# Side-chain recognition between a nanobody and a FlbD family protein

The target was a flagellar FlbD family protein from Actinomycetes, or possibly one domain of it.

Target sequence: MITVTRRNGTAFALNPDLIERVEATPDTVITLVSGTKYVVAETVQQIVDEVCQFRAAVLVATSAPSPEPARRSRLHSVSNPEK

Starting nanobody, numbered sequentially rather than by an antibody scheme: EVQLVESGGGLVQPGGSLRLSCAASGRTSSIIITAWYRQAPGKGRELVAGILMSGNTFYADSVKGRFTISRDNAKNTLYLQMNSLRPEDTAVYYCVAETFEFRGGTVVFGESKYYWGQGTLVTVSS

Structure prediction before any mutation:
Amino acid sequence: MITVTRRNGTAFALNPDLIERVEATPDTVITLVSGTKYVVAETVQQIVDEVCQFRAAVLVATSAPSPEPARRSRLHSVSNPEK
Amino acid sequence: EVQLVESGGGLVQPGGSLRLSCAASGRTSSIIITAWYRQAPGKGRELVAGILMSGNTFYADSVKGRFTISRDNAKNTLYLQMNSLRPEDTAVYYCVAETFEFRGGTVVFGESKYYWGQGTLVTVSS
Repeated sequence: MITVTRRNGTAFALNPDLIERVEATPDTVITLVSGTKYVVAETVQQIVDEVCQFRAAVLVATSAPSPEPARRSRLHSVSNPEK
Repeated sequence: EVQLVESGGGLVQPGGSLRLSCAASGRTSSIIITAWYRQAPGKGRELVAGILMSGNTFYADSVKGRFTISRDNAKNTLYLQMNSLRPEDTAVYYCVAETFEFRGGTVVFGESKYYWGQGTLVTVSS
């Protein structure tokens, strides 16, 4: 989940896996895969940064050395789609 | 679309240091995360360290305090400084990049893509 802020100042959590695209026109608009749109206060770059931080946290959590550094599933599907 | 070439691997004694490089070419402006993974003989691949487009870094617990990731954006090159090396650090080290599609002022998240280098061998042994 990432946190985004509506233009009225109300924050909400959004699953970044649902995001299809983000664009400035000139306001920042997040378009979900469903077609739903949110106008948010963050810049396009800020949304990208939040999504990247989320993905990094997932990578660290699925690759934690203890107790399963050799755990197969998430790393294999994310890191190397060609097997 | 992105090509990654690792270098800097070799044989080093325990307690020694080595610096890995990963040169990126192609559509490097699409890269949102670059990272090092390693694979020891008989084991799966594991995260070592990564750096975000923003410059923020992250590390696996097993290497914190010993390894430092950095990036030279002008050269499109990712570095891994490995200090206080141990025999358990012996592995093939891979450079990996995750990309989004950028179209002017639009970022398309639909399908991120991952690119892997060929790997560089690091052997830590007496």

All structures and outcomes described here were computed, by predicting each complex and scoring its interface, and none was measured.

## CDR2 and CDR3 against the target helix

The first trial put asparagine in place of Leu52, a CDR2 residue of the binder that lay against Cys52 and Gln53 on a target helix. The modelled interface deteriorated, and the starting design remained the running best. The variant could not be placed reliably on the target, so its contacts were unknown. Asparagine is close to leucine in size but polar, which suggests that the position needed a nonpolar surface.

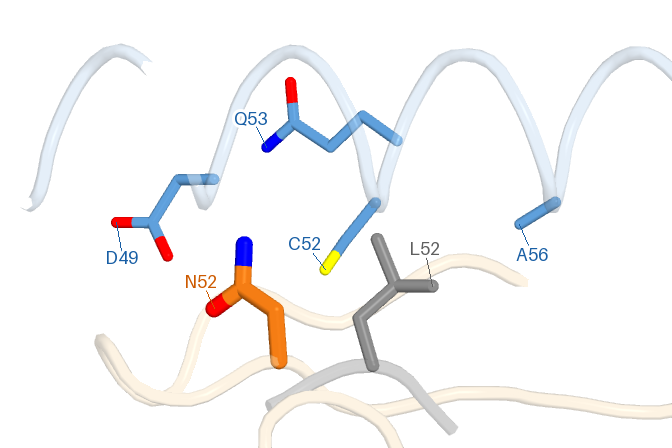
Asparagine (orange) in place of Leu52 (gray), with target residues Asp49, Cys52, Gln53 and Ala56 in blue. The close-ups each come from a single predicted structure, whose polar contacts are dashed; the text counts only contacts that most of the models share.

In CDR3, proline was tried in place of Phe100, whose ring rested on Val51 and Arg55 of the same helix. The calculation disfavored the mutation. Again no dependable binding arrangement emerged. Proline lacks the reach of an aromatic ring and also restricts the backbone, and either property could have been responsible.

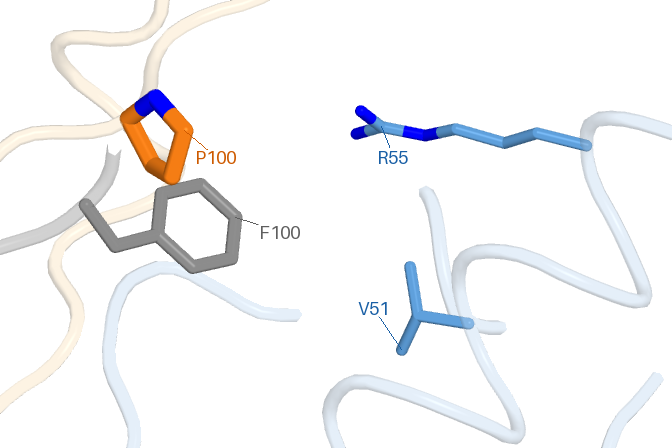
Proline in place of Phe100, with target residues Val51 and Arg55.

Serine in place of Asn56 altered a CDR2 residue that only grazed the target's Gln53. The predicted effect was neutral, and the mutation was not kept. Serine had no consistent partner, although elsewhere the binder's Gly110 gained a backbone hydrogen bond to the target's Glu20. The asparagine had probably contributed little.

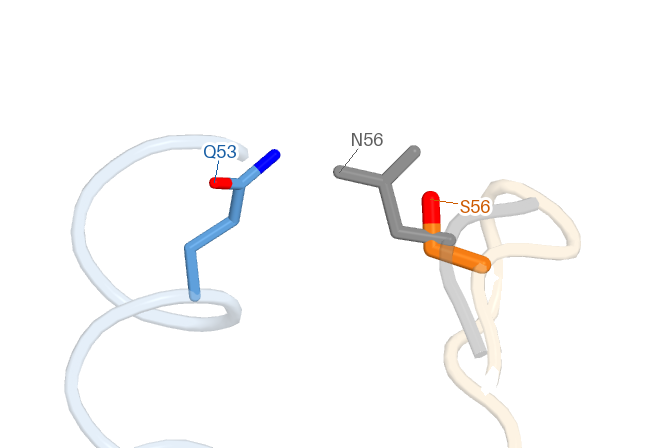
Serine in place of Asn56, with target residue Gln53.

## CDR3 between the strand and the helix

The next trial placed isoleucine at the binder's position 109, in place of phenylalanine. The ring of this CDR3 residue had contacted the target's Ile19, Val22, Val48 and Val51, while its backbone was hydrogen-bonded to that of Glu20 in a target strand. The modelled interface improved greatly, and the variant became the running best.

Isoleucine kept the backbone bond and touched Ile19 and Val51, and the neighboring Gly110 gained a backbone bond to Glu20. That added bond had also appeared in the neutral serine trial, so it was unlikely to be the whole explanation. A compact, branched side chain may have fitted between strand and helix more comfortably than a ring, even though it reached fewer residues.

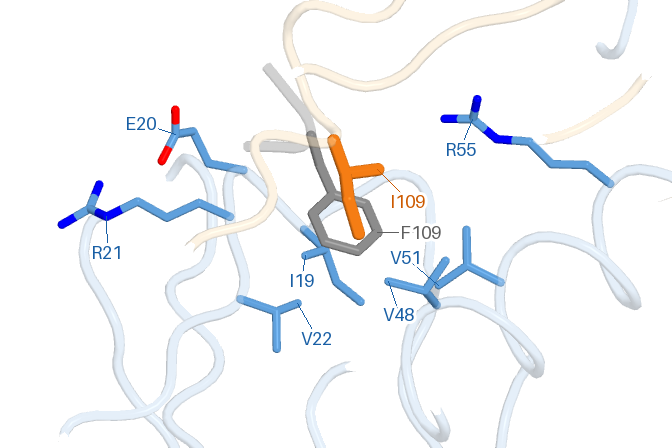
Isoleucine in place of Phe109, with target residues including Ile19, Glu20, Val22, Val48 and Val51.

Leucine was then tried in place of Phe100, which in the running best lay against the target's Val48, Val51 and Arg55. This variant was far inferior by the score. Leucine only brushed Val48 and Arg55, the nanobody shifted, and its Ile109 exchanged contact with the target's Val51 for Val22. Hydrophobicity alone appeared insufficient at position 100, where the breadth of the ring probably helped to seat the loop.

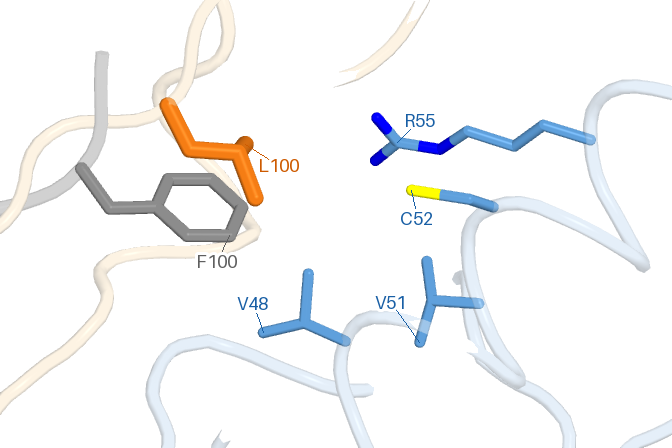
Leucine in place of Phe100, with target residues Val48, Val51, Cys52 and Arg55.

Tyrosine in place of Val108 enlarged a CDR3 side chain that had made only glancing contact with Glu20 and Arg21 on the target strand. The calculation favored it, and Tyr108 joined Ile109 in the running best. The tyrosine settled against Arg21, while the binder's Leu52 lost contact with the target's Ala56. An aromatic face can cover both the aliphatic stem and the flat charged group of an arginine, which plausibly accounted for the gain.

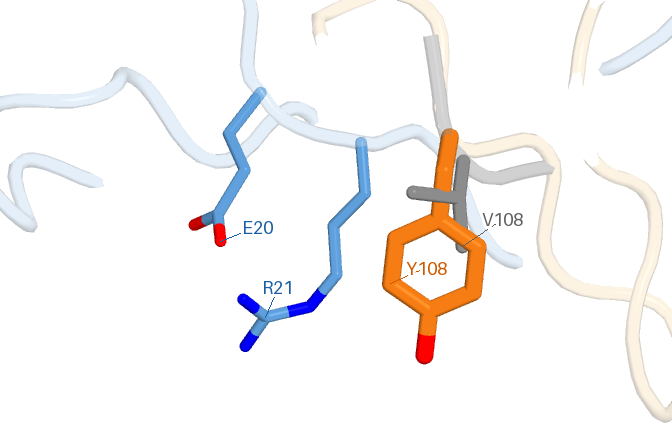
Tyrosine in place of Val108, with target residues Glu20 and Arg21.

The adjacent binder position received methionine in place of Val107, which had paired its backbone with the target's Val22 and set its side chain against Val48. The predicted effect was strongly negative. Methionine preserved both interactions, but the binder's Gly110 lost a backbone hydrogen bond that it made to the target's Ile19 in the running best. The local contacts did not explain so large a penalty. Valine favors an extended backbone, and the longer, more flexible methionine may have supported the strand pairing less well.

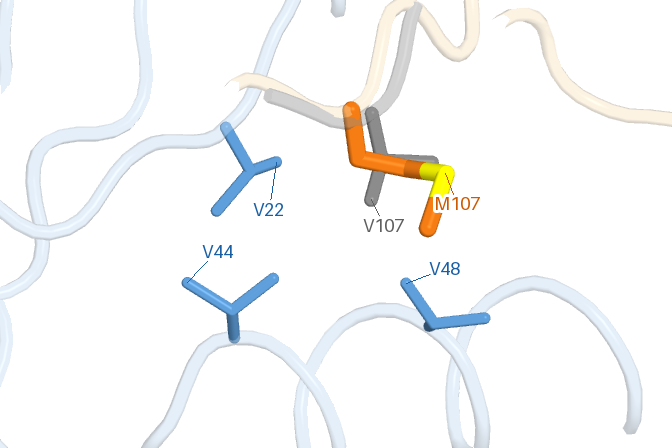
Methionine in place of Val107, with target residues Val22, Val44 and Val48.

## CDR2 and CDR1 along the helix

In CDR2, methionine was tried in place of Tyr59, which had scarcely reached the target's Val60. The modelled interface was essentially unchanged, and tyrosine stayed. Methionine made the same marginal contact, as might be expected of a position on the periphery.

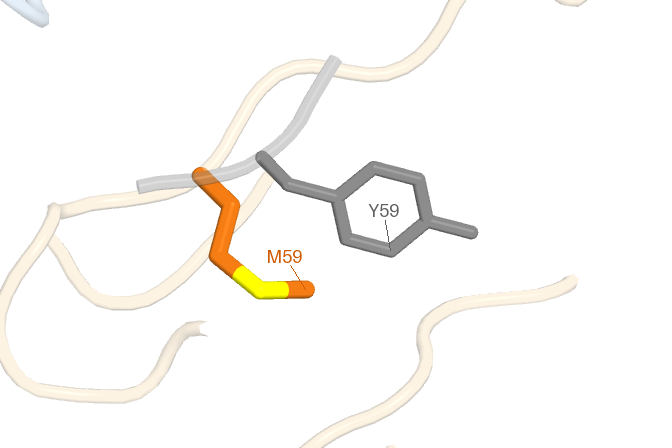
Methionine in place of Tyr59, with no target residue near enough to be drawn.

Tryptophan in place of Phe58 changed the preceding CDR2 residue, whose ring covered Ala56, Leu59 and Val60 on the target helix. The calculation strongly disfavored it. Of these partners tryptophan retained only Ala56, and the nanobody moved on the target. The binder's Ile33 gained contact with Cys52, but its framework residue Leu47 parted from Leu59, and both Glu98 and Phe100 lost their packing against the target's Arg55. The larger ring system probably could not be accommodated without displacing other parts of the interface.

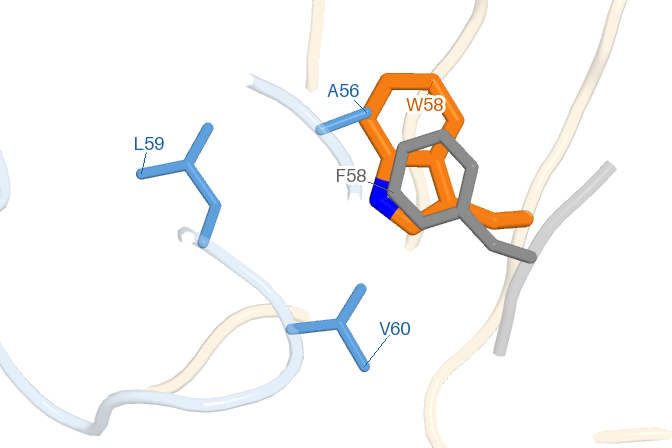
Tryptophan in place of Phe58, with target residues Ala56, Leu59 and Val60.

A trial in CDR1 put threonine in place of Ile32, which sat against the target's Cys52. The result was inferior by the score. Threonine still touched Cys52, and the binder's Phe100 now reached it too, so no lost contact explained the outcome. A smaller side chain bearing a hydroxyl may simply have been a poorer match for the largely nonpolar cysteine.

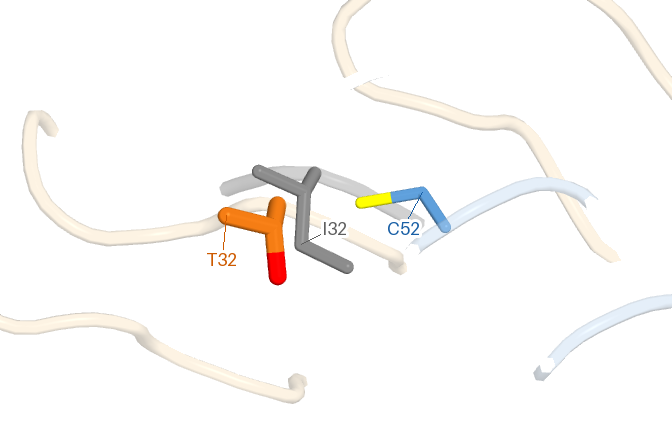
Threonine in place of Ile32, with target residue Cys52.

Aspartate was next tried in place of Phe58, the CDR2 ring lying across the target's Ala56, Leu59 and Val60. The modelled interface deteriorated sharply. Aspartate contacted only Val60. Elsewhere the binder's Leu52 regained Ala56, and its Glu111 came close to the like charge of the target's Glu20. A short carboxylate probably left the nonpolar patch poorly covered and was costly to remove from water. Together with the tryptophan result, this suggested that position 58 needed both hydrophobicity and a particular size.

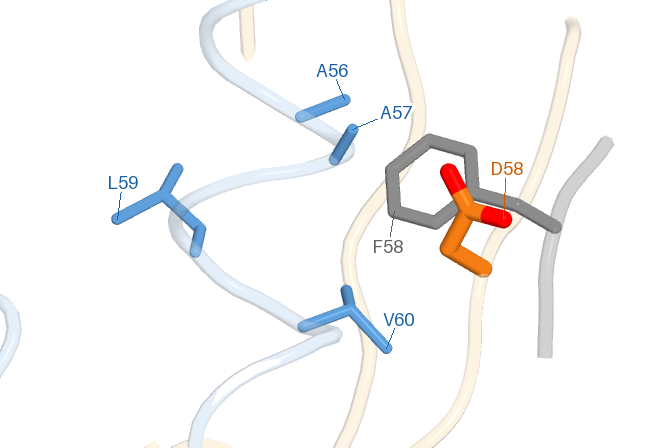
Aspartate in place of Phe58, with target residues Ala56, Ala57, Leu59 and Val60.

## Side chains along the target strand

Lysine in place of Tyr108 replaced the CDR3 ring that leaned on the target's Arg21. The predicted effect was negative. Lysine made only light contact with Glu20 and Arg21, and the binder's Glu111 again approached the similarly charged Glu20. Loss of the aromatic surface was a likely cause, perhaps compounded by a positive charge beside the arginine.

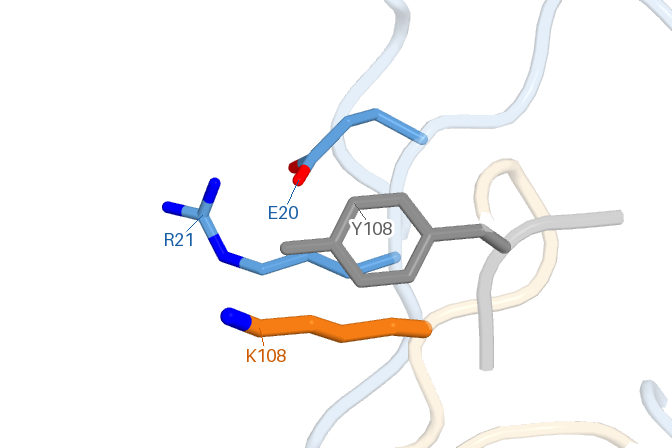
Lysine in place of Tyr108, with target residues Glu20 and Arg21.

Elsewhere in CDR3, glycine was put in place of Phe100, then in contact with the target's Val48 and Arg55. The variant was heavily disfavored by the calculation. No trustworthy placement on the target was found. Glycine removes the side chain and loosens the backbone, but since proline and leucine had also fared poorly, the simplest common explanation was the absence of the phenyl ring.

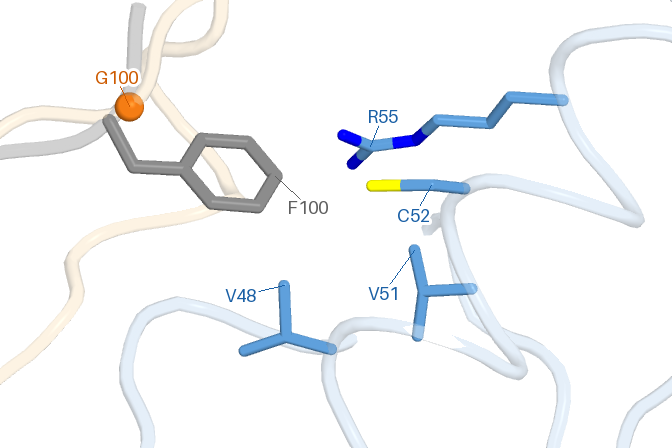
Glycine in place of Phe100, with target residues Val48, Val51, Cys52 and Arg55.

Aspartate in place of Tyr108 brought a negative charge to the binder position whose ring had rested on the target's Arg21. By the score, this design was inferior to the running best. Aspartate did form a salt bridge with Arg21, and the binder's Gly105 gained a backbone hydrogen bond to the target's Ala24, but the bond from Gly110 to Ile19 disappeared. A salt bridge must compete with hydration of both partners, and here it apparently did not repay the loss of aromatic packing and of that backbone bond. Neither charge matched tyrosine.

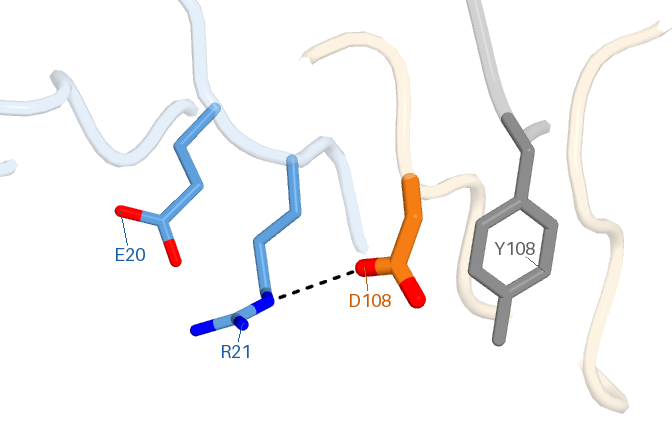
Aspartate in place of Tyr108, with target residues Glu20 and Arg21.

Phenylalanine in place of Ile109 restored the binder's starting residue, now beside Tyr108. The isoleucine had touched the target's Ile19 and Val51 and bonded through its backbone to Glu20. The modelled interface deteriorated, and isoleucine was retained. Phenylalanine kept those interactions and added Val22 and Val48, yet Gly110 lost its backbone bond to Ile19. Both comparisons at this position thus preferred the smaller residue, possibly because the ring hindered the neighboring backbone from closing on the target.

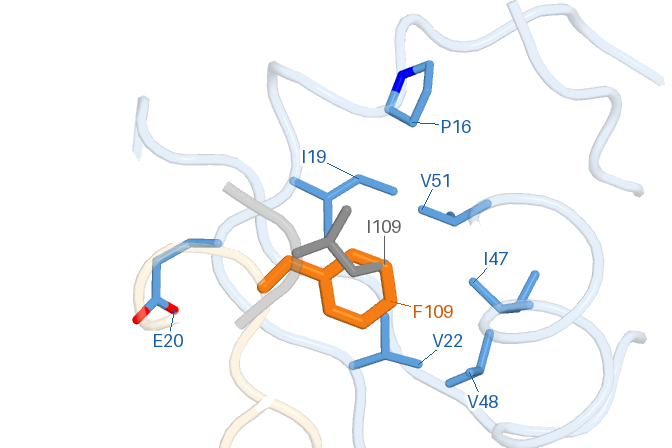
Phenylalanine in place of Ile109, with target residues including Ile19, Glu20, Val22, Val48 and Val51.

## The surroundings of the target's Arg55

Near the end of CDR3, glutamate was tried in place of Tyr114, which had only skimmed the target's Arg55. The predicted effect was positive, and Glu114 was carried into the running best. Glutamate made no persistent contact with the target, so the contacts did not explain the gain. A longer-range attraction to Arg55 was possible but remained conjecture.

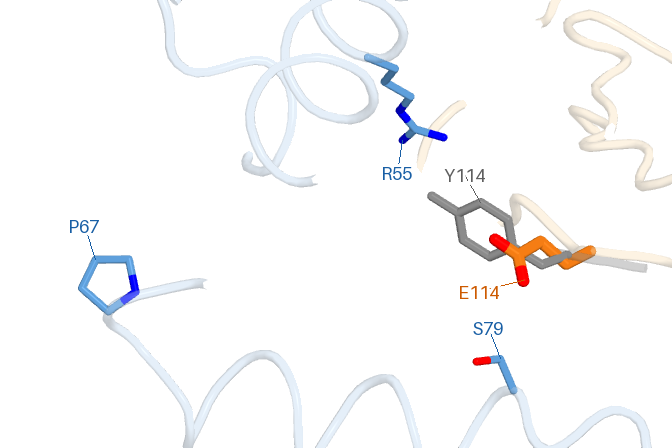
Glutamate in place of Tyr114, with target residues Arg55, Pro67 and Ser79.

Tryptophan in place of Ile33 enlarged a CDR1 residue that lightly touched the target's Cys52 and Arg55. The calculation disfavored the mutation, and it was not kept. Tryptophan reached the target's Leu59 and the nanobody changed position, so that Arg55 lost its packing with the binder's Glu98 and its hydrogen bond with Ser112. As at position 58, the added bulk appeared to disturb the cluster around this arginine.

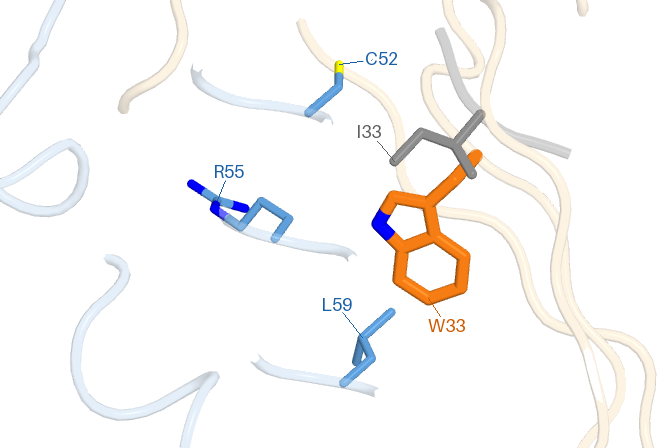
Tryptophan in place of Ile33, with target residues Cys52, Arg55 and Leu59.

## The interface as a whole

The highest-ranked design carried tyrosine in place of Val108, isoleucine in place of Phe109 and glutamate in place of Tyr114. It was far superior to the starting nanobody by the score, and its interface was predicted with confidence.

Final sequence: EVQLVESGGGLVQPGGSLRLSCAASGRTSSIIITAWYRQAPGKGRELVAGILMSGNTFYADSVKGRFTISRDNAKNTLYLQMNSLRPEDTAVYYCVAETFEFRGGTVYIGESKEYWGQGTLVTVSS

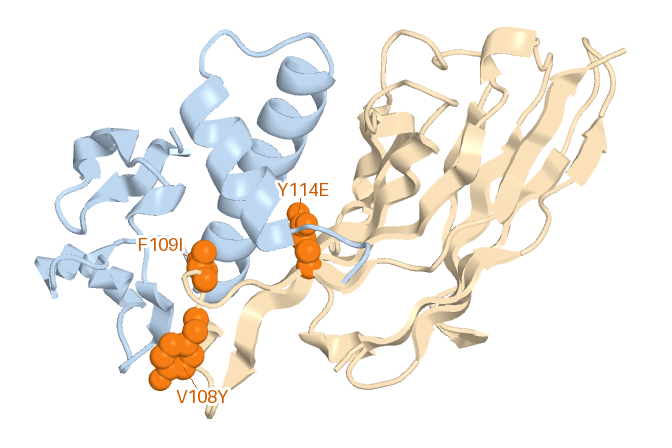
The final complex, with the target in pale blue, the nanobody in pale orange and the side chains of Tyr108, Ile109 and Glu114 as orange spheres.

Along the target strand, the predictions favored a CDR3 whose backbone paired with the target's: Val107 with Val22, Ile109 with Glu20, and Gly110 with Ile19 and Glu20. The binder's Thr106 added a hydrogen bond to Glu23. Compact, branched hydrophobic residues were preferred at binder positions 107 and 109, and an aromatic ring at 108 against the target's Arg21.

Along the helix, they favored phenylalanine at binder position 100, against Val48, Val51 and Arg55, and at position 58, against Ala56, Leu59 and Val60. The nonpolar Ile32 and Leu52 were preferred beside the target's Cys52. The binder's Leu47 also lay against the helix, while Glu98 formed a salt bridge and Ser112 a hydrogen bond with Arg55, although these residues were never varied. At the margins, glutamate was preferred to tyrosine at 114, and the mutations at 56 and 59 made little difference.

The predictions argued against polar residues on the nonpolar contacts at 32, 52 and 58, removal of the ring at 100, either charge in place of tyrosine at 108, and extra bulk at 33, 58, 107 or 109. A new contact or salt bridge was not enough when it came at the expense of the backbone bond to the target's Ile19 or the packing around its Arg55.